Reading a nanobody's interface with a bacterial BON domain

What does a binder do with an acid that sits on the face of a helix, with basic residues nearby? That is the most distinctive feature of this site, on a BON domain-containing protein from bacteria. The binder is a nanobody, a single antibody domain that reaches its target mainly through three loops, CDR1 to CDR3.

Target sequence: MAVDDKLINVRVDQIFVRRGVDTTKLNYSTAKGSVTITGFLKGRSKTAEPKSNTDMKQIDYMIRKIPNVKGVVWNLQNWRKDGATWKKIMSAKEQFGEGG
Starting nanobody: QVQLVESGGGLVQAGGSLRLSCAASGFTGEVWRMEWYRQAPGKEREGLAWILNNGHGTRYADSVKGRFTISRDNAKNTVYLQMNSLKPEDTAVYYCNVVYMSSSSQVKRYWGQGTQVTVSA

Both chains are numbered sequentially from the first residue shown. The acid is the target's D13. In the starting model, the binder's CDR1 meets it twice: W32 hydrogen-bonds to it and R33 forms a salt bridge. Around it lie the target's helix residues K6, N9, V10, Q14 and V17, then T23, T24 and the strand residues Y28 to T30, which CDR3 faces. Structures and outcomes alike are computed, the outcomes being a model's own judgement of each interface, and nothing here is measured. Each mutant is compared with the baseline, the best design so far.

1. Problem: Three mutations arrive together, L52F+S105N+V107L. In CDR2, L52 has no steady target contact. In CDR3, S105 hydrogen-bonds through its backbone to N9 and through its side chain to the backbone of T30, while V107 packs against Y28. What does the trio do? Solution: The mutant ranks far better and becomes the baseline. F52 now packs on Q14 and V17. N105 keeps the N9 bond, rests against K6 and hydrogen-bonds to the backbone of A2, and L107 packs on D13. The larger side chains probably fill more of the interface, but the three mutations can't be ranked against each other.

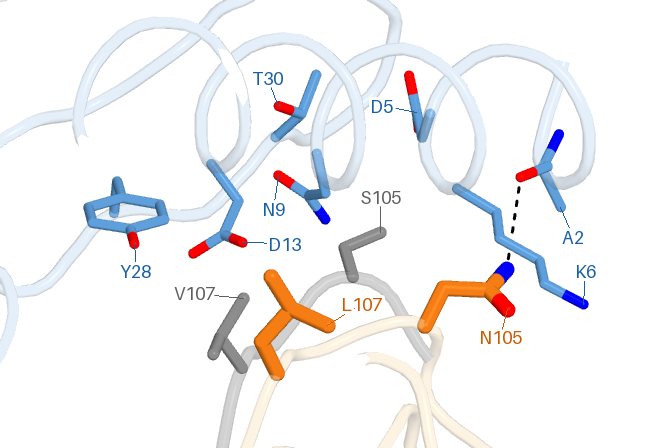
S105N and V107L, with the old side chains in gray, the new ones in orange and target residues including A2, K6, N9, D13 and Y28 in blue. In every panel, a dashed line is a polar contact in that particular model; the description keeps to bonds found in a majority of the models.

2. Problem: L107, in CDR3, packs on the target's D13. L107M exchanges it for another oily side chain, unbranched and more flexible. Does the model care? Solution: It does, and predicted affinity falls sharply, so the baseline stays. Yet M107 touches more of the target, namely N9, V10, D13 and Y28. W50 loses its packing on V17, but the contacts as a whole don't explain so large a drop. Methionine's flexibility may carry a cost that a contact list can't show.

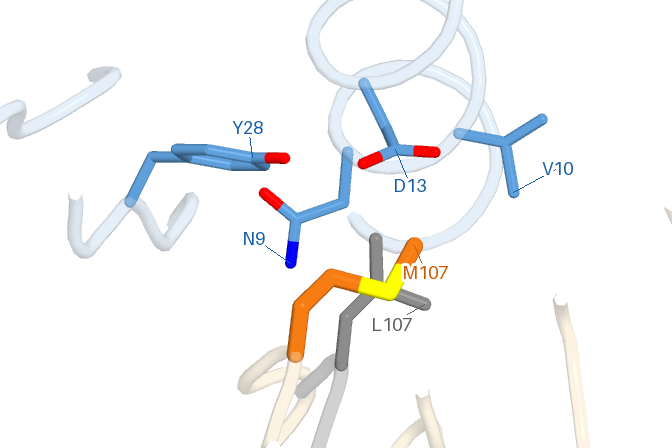
L107M beside the target's N9, V10, D13 and Y28.

3. Problem: N105 uses its side chain to hydrogen-bond to the backbone of A2 and to pack on K6, while its own backbone bonds to N9. N105Q keeps the amide and lengthens the arm. What follows? Solution: Predicted binding is about unchanged, and the baseline is kept. Q105 still packs on K6 and keeps the backbone bond to N9, but the bond to A2 is gone. The retained contacts and similar chemistry probably make up for that loss.

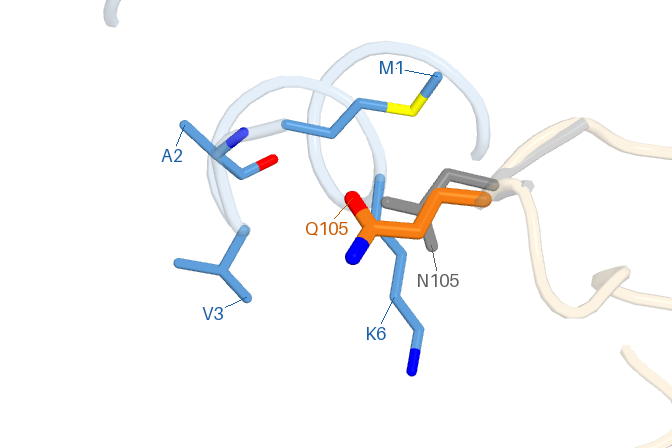
N105Q near the target's M1, A2, V3 and K6.

4. Problem: At the same CDR3 position, with the same contacts to A2, K6 and N9 at stake, N105R brings a long side chain with a positive charge. How does it fare? Solution: The mutant ranks worse, and the baseline stands. Only the backbone bond to N9 remains, although R33 gains a hydrogen bond to T23. The likely reason is charge, since arginine and the target's K6 are both positive and should repel each other.

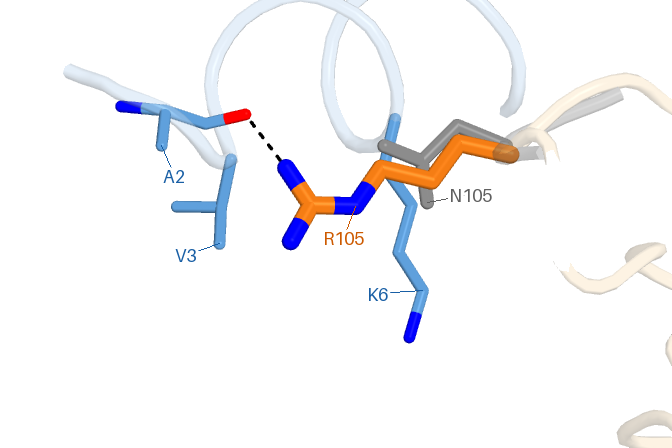
N105R near the target's A2, V3 and K6.

5. Problem: Near the end of CDR3, R109 hydrogen-bonds to T23 and packs on T24. R109S puts a short, neutral, polar side chain there. Is a hydroxyl enough? Solution: By the model, this mutant is far less likely to bind, and the baseline is unchanged. The model doesn't settle on a trustworthy position for S109, so its contacts can't be read. Serine is probably too short to do arginine's work.

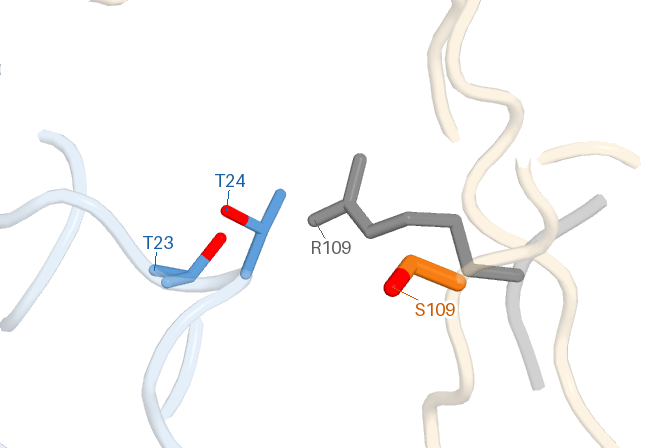
R109S with the target's T23 and T24.

6. Problem: N105R+L107E+R109D changes three CDR3 positions at once: N105, which touches A2, K6 and N9; L107, which packs on D13; and R109, which holds T23 and T24. What becomes of the loop? Solution: The mutations together are predicted to impair binding severely, and the baseline remains. None of the three new residues is placed with confidence. An acid at 107 would probably be repelled by D13, but the trio doesn't show how much each mutation costs.

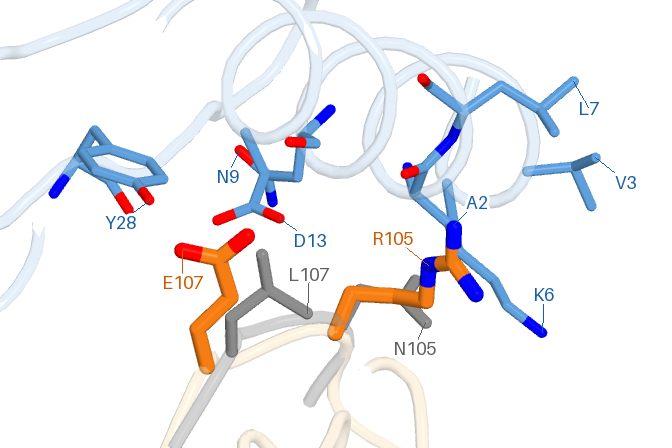
N105R and L107E laid onto the earlier design's pose, with target residues including K6, N9, D13 and Y28.

7. Problem: M101, at the start of CDR3, packs on K6 in the baseline. M101I swaps a flexible oily chain for a stiffer, branched one. Is that an even trade? Solution: The mutant ranks better and becomes the new baseline. I101 still packs on K6 and now also on V10. A compact, greasy side chain probably suits the oily surface of V10.

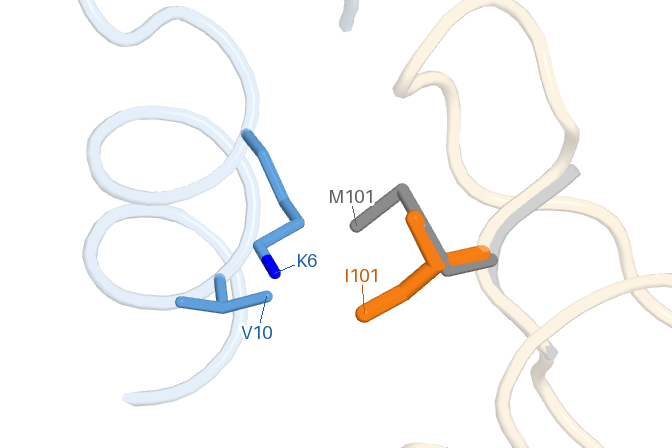
M101I with the target's K6 and V10.

8. Problem: A49 belongs to the framework, just before CDR2, and has no steady contact with the target. A49Q makes it larger and polar. Can a residue that touches nothing matter? Solution: Predicted affinity rises, and the mutant is the new baseline. Q49 makes no steady target contact either. The binder's R59 is no longer close to the target's R44, which removes a meeting of like charges, but the contacts don't really explain the gain.

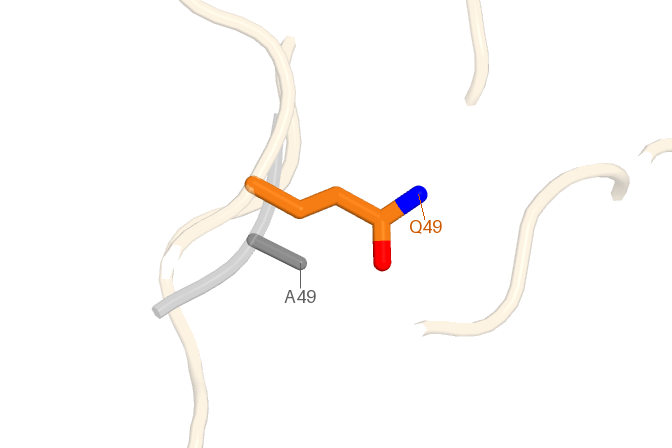
A49Q, with no target residue close enough to be drawn.

9. Problem: The baseline has changed since R109S was first tried, now carrying I101 and Q49, while R109 still bonds to T23 and packs on T24. Does R109S fare differently here? Solution: No, it again ranks far worse, and the baseline holds. S109 has no steady contact with the target. This fits the idea that serine is too short to replace arginine.

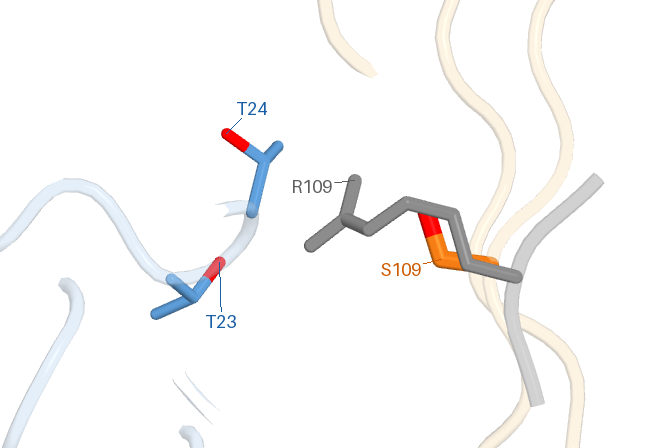
R109S on the newer baseline, with the target's T23 and T24.

10. Problem: G47S+Q106N+L107I joins one framework mutation to two in CDR3. G47 only grazes R44. Q106 hydrogen-bonds to N9 and to the backbone of T30 and packs on S29, and L107 packs on N9 and D13. What is the net effect? Solution: Predicted affinity decreases greatly, and the baseline stays. S47 gains a hydrogen bond to R44, but N106 is left with only marginal contacts, and I107 trades D13 for Y28. Asparagine's shorter arm probably explains the weaker contacts at 106, though not which mutation drives the fall.

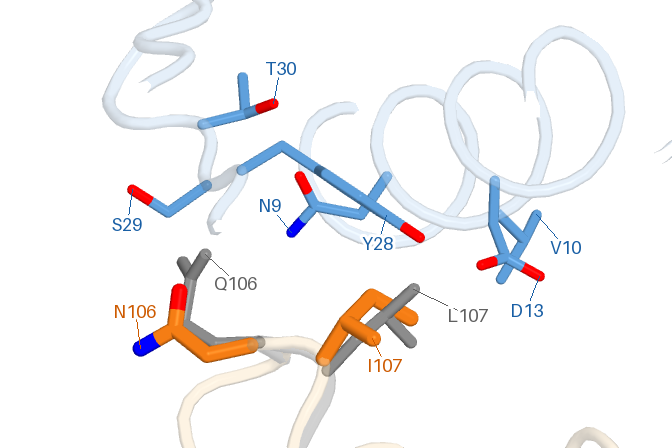
Q106N and L107I near target residues including N9, D13, Y28 and T30.

11. Problem: F52H+N105Q+Q106T spans CDR2 and CDR3. F52 packs on Q14 and V17, N105 touches A2, K6 and N9, and Q106 bonds to N9 and T30 beside S29. Can smaller or more polar substitutes share the load? Solution: This mutant is less likely to bind, by the model, and the baseline is kept. H52 keeps only V17, Q105 still packs on A2 and K6, and T106 just grazes N9. Threonine is probably too short for glutamine's bonds, but the blame can't be divided.

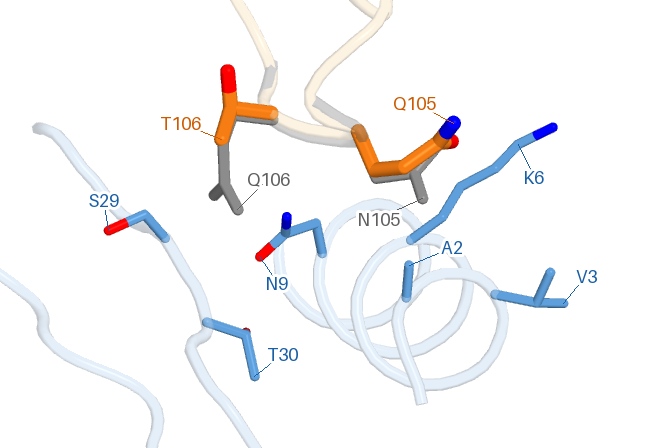
N105Q and Q106T near target residues including A2, K6, N9 and T30.

12. Problem: In CDR1, E30 forms a salt bridge with K6. E30Q keeps the shape and removes the charge. What is that charge worth? Solution: Very little, it seems, as the mutant ranks level with the baseline, which stays. Q30 makes only slight contact with K6. The salt bridge probably adds little to predicted binding in this setting.

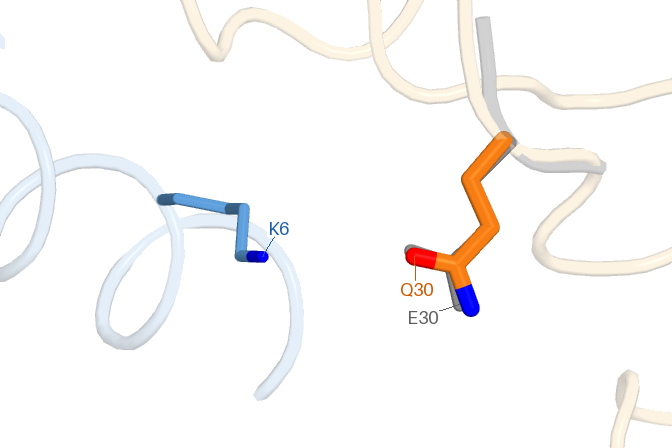
E30Q with the target's K6.

13. Problem: F52 packs its ring on Q14 and V17. F52Q replaces that ring with an amide. Does CDR2 need an aromatic here? Solution: Apparently not, for predicted affinity hardly moves and the baseline stands. Q52 hydrogen-bonds to Q14 and packs on it, while V17 is released. One polar bond probably offsets the lost oily packing.

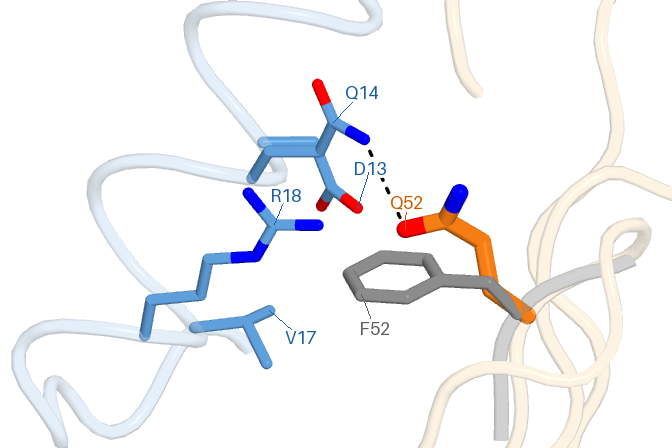
F52Q near the target's D13, Q14, V17 and R18.

14. Problem: R109 bonds to T23 and packs on T24. R109F offers bulk and an aromatic ring without charge or hydrogen-bonding groups. Can size alone serve? Solution: The mutant ranks far worse, leaving the baseline in place. F109 only skims T23 and Y28. Phenylalanine's side chain can't hydrogen-bond to T23, which is the likely reason.

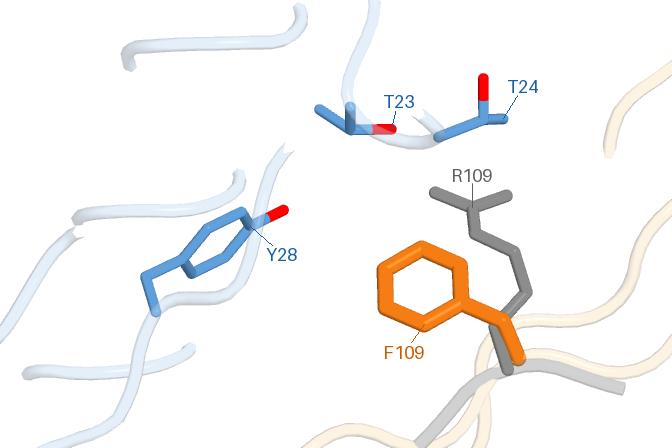
R109F with the target's T23, T24 and Y28.

15. Problem: W50T+N105G+Q106R strips down one CDR2 residue and alters two in CDR3. W50 packs on V17, N105 touches A2, K6 and N9, and Q106 bonds to N9 and T30 and packs on S29. How much is lost? Solution: Almost nothing, as predicted binding is about the same, and the baseline is retained. G105 keeps its backbone bond to N9, T50 and R106 make only faint contacts, and T58 now packs on V17. That new packing may compensate in part, though the mutations could also be offsetting one another.

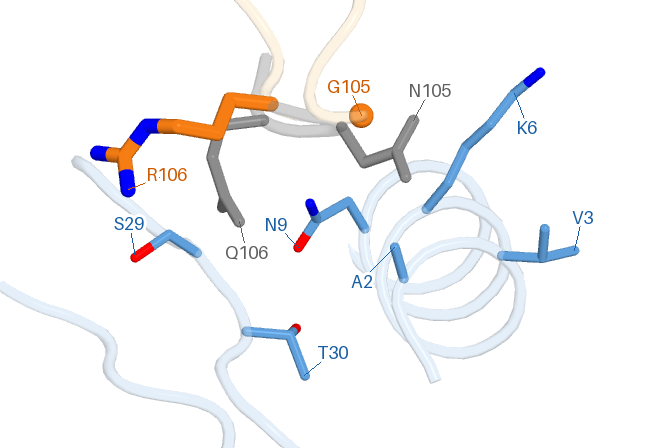
N105G and Q106R near target residues including A2, K6, N9 and T30.

16. Problem: R109Y gives position 109 a ring and a hydroxyl, in place of the arginine that bonds to T23 and packs on T24. Is that the missing combination? Solution: It is predicted to impair binding badly, and the baseline stays. Y109 hydrogen-bonds to Y28 instead, and L107 also packs there. A polar group evidently doesn't suffice by itself, probably because the contacts with T23 and T24 are lost.

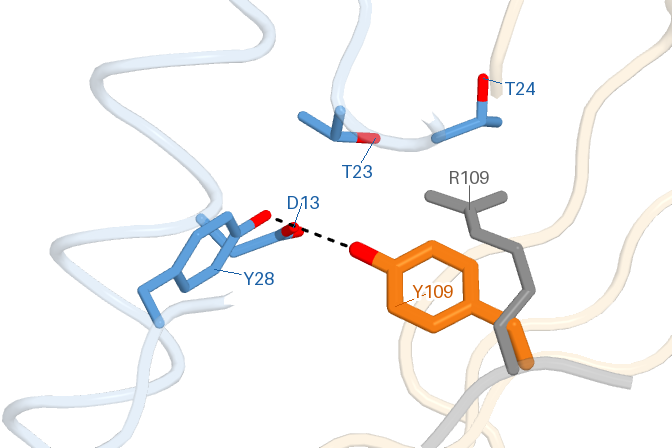
R109Y with the target's D13, T23, T24 and Y28.

17. Problem: N105P puts a rigid ring where N105 bonds to the backbone of A2, packs on K6 and holds N9 through its own backbone. Can the loop accept it? Solution: Predicted affinity drops steeply, and the baseline is unchanged. P105 keeps the backbone bond to N9 and adds one to T30's backbone, but E30 loses its salt bridge with K6 and Q106 loses its bonds to N9 and T30. Proline's stiffness probably disturbs the loop around it.

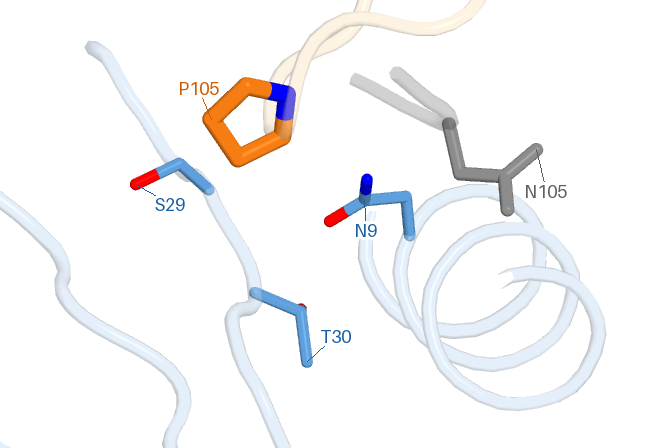
N105P, with the old binder laid onto the new pose, near the target's N9, S29 and T30.

The overall best is therefore the baseline that A49Q produced, carrying L52F, S105N, V107L, M101I and A49Q. It ranks far better than the start, and its modelled interface is confident.

Final design: QVQLVESGGGLVQAGGSLRLSCAASGFTGEVWRMEWYRQAPGKEREGLQWIFNNGHGTRYADSVKGRFTISRDNAKNTVYLQMNSLKPEDTAVYYCNVVYISSSNQLKRYWGQGTQVTVSA

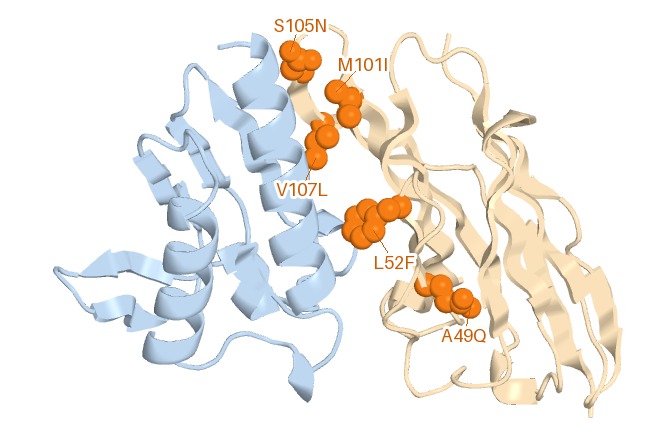
The whole final complex, with the target in pale blue, the binder in pale orange and the side chains that differ from the start as orange spheres.

What does this target want from a binder? The predictions favor, above all, arginine at 109, long enough to bond to T23 and pack on T24; serine, phenylalanine and tyrosine each rank far worse there. At 107 they favor leucine over methionine, while isoleucine and glutamate appear only in mutants that fail as a group. At 101, isoleucine against K6 and V10 is preferred to methionine. Position 105 suits asparagine or glutamine, and glycine passes in company, but proline and, to a lesser degree, arginine are best avoided. Position 52 accepts phenylalanine or glutamine, and position 30 glutamate or glutamine. Glutamine at 49 is worth keeping, though its benefit is unexplained. Changes at 106 give mixed results, always in company, so its role stays open. W32 and R33 hold D13 in the model, but no mutation tests them, so their importance is inferred from contacts alone. The broader lesson is that more contacts don't guarantee a better rank; what counts is which residue makes them, and with what chemistry.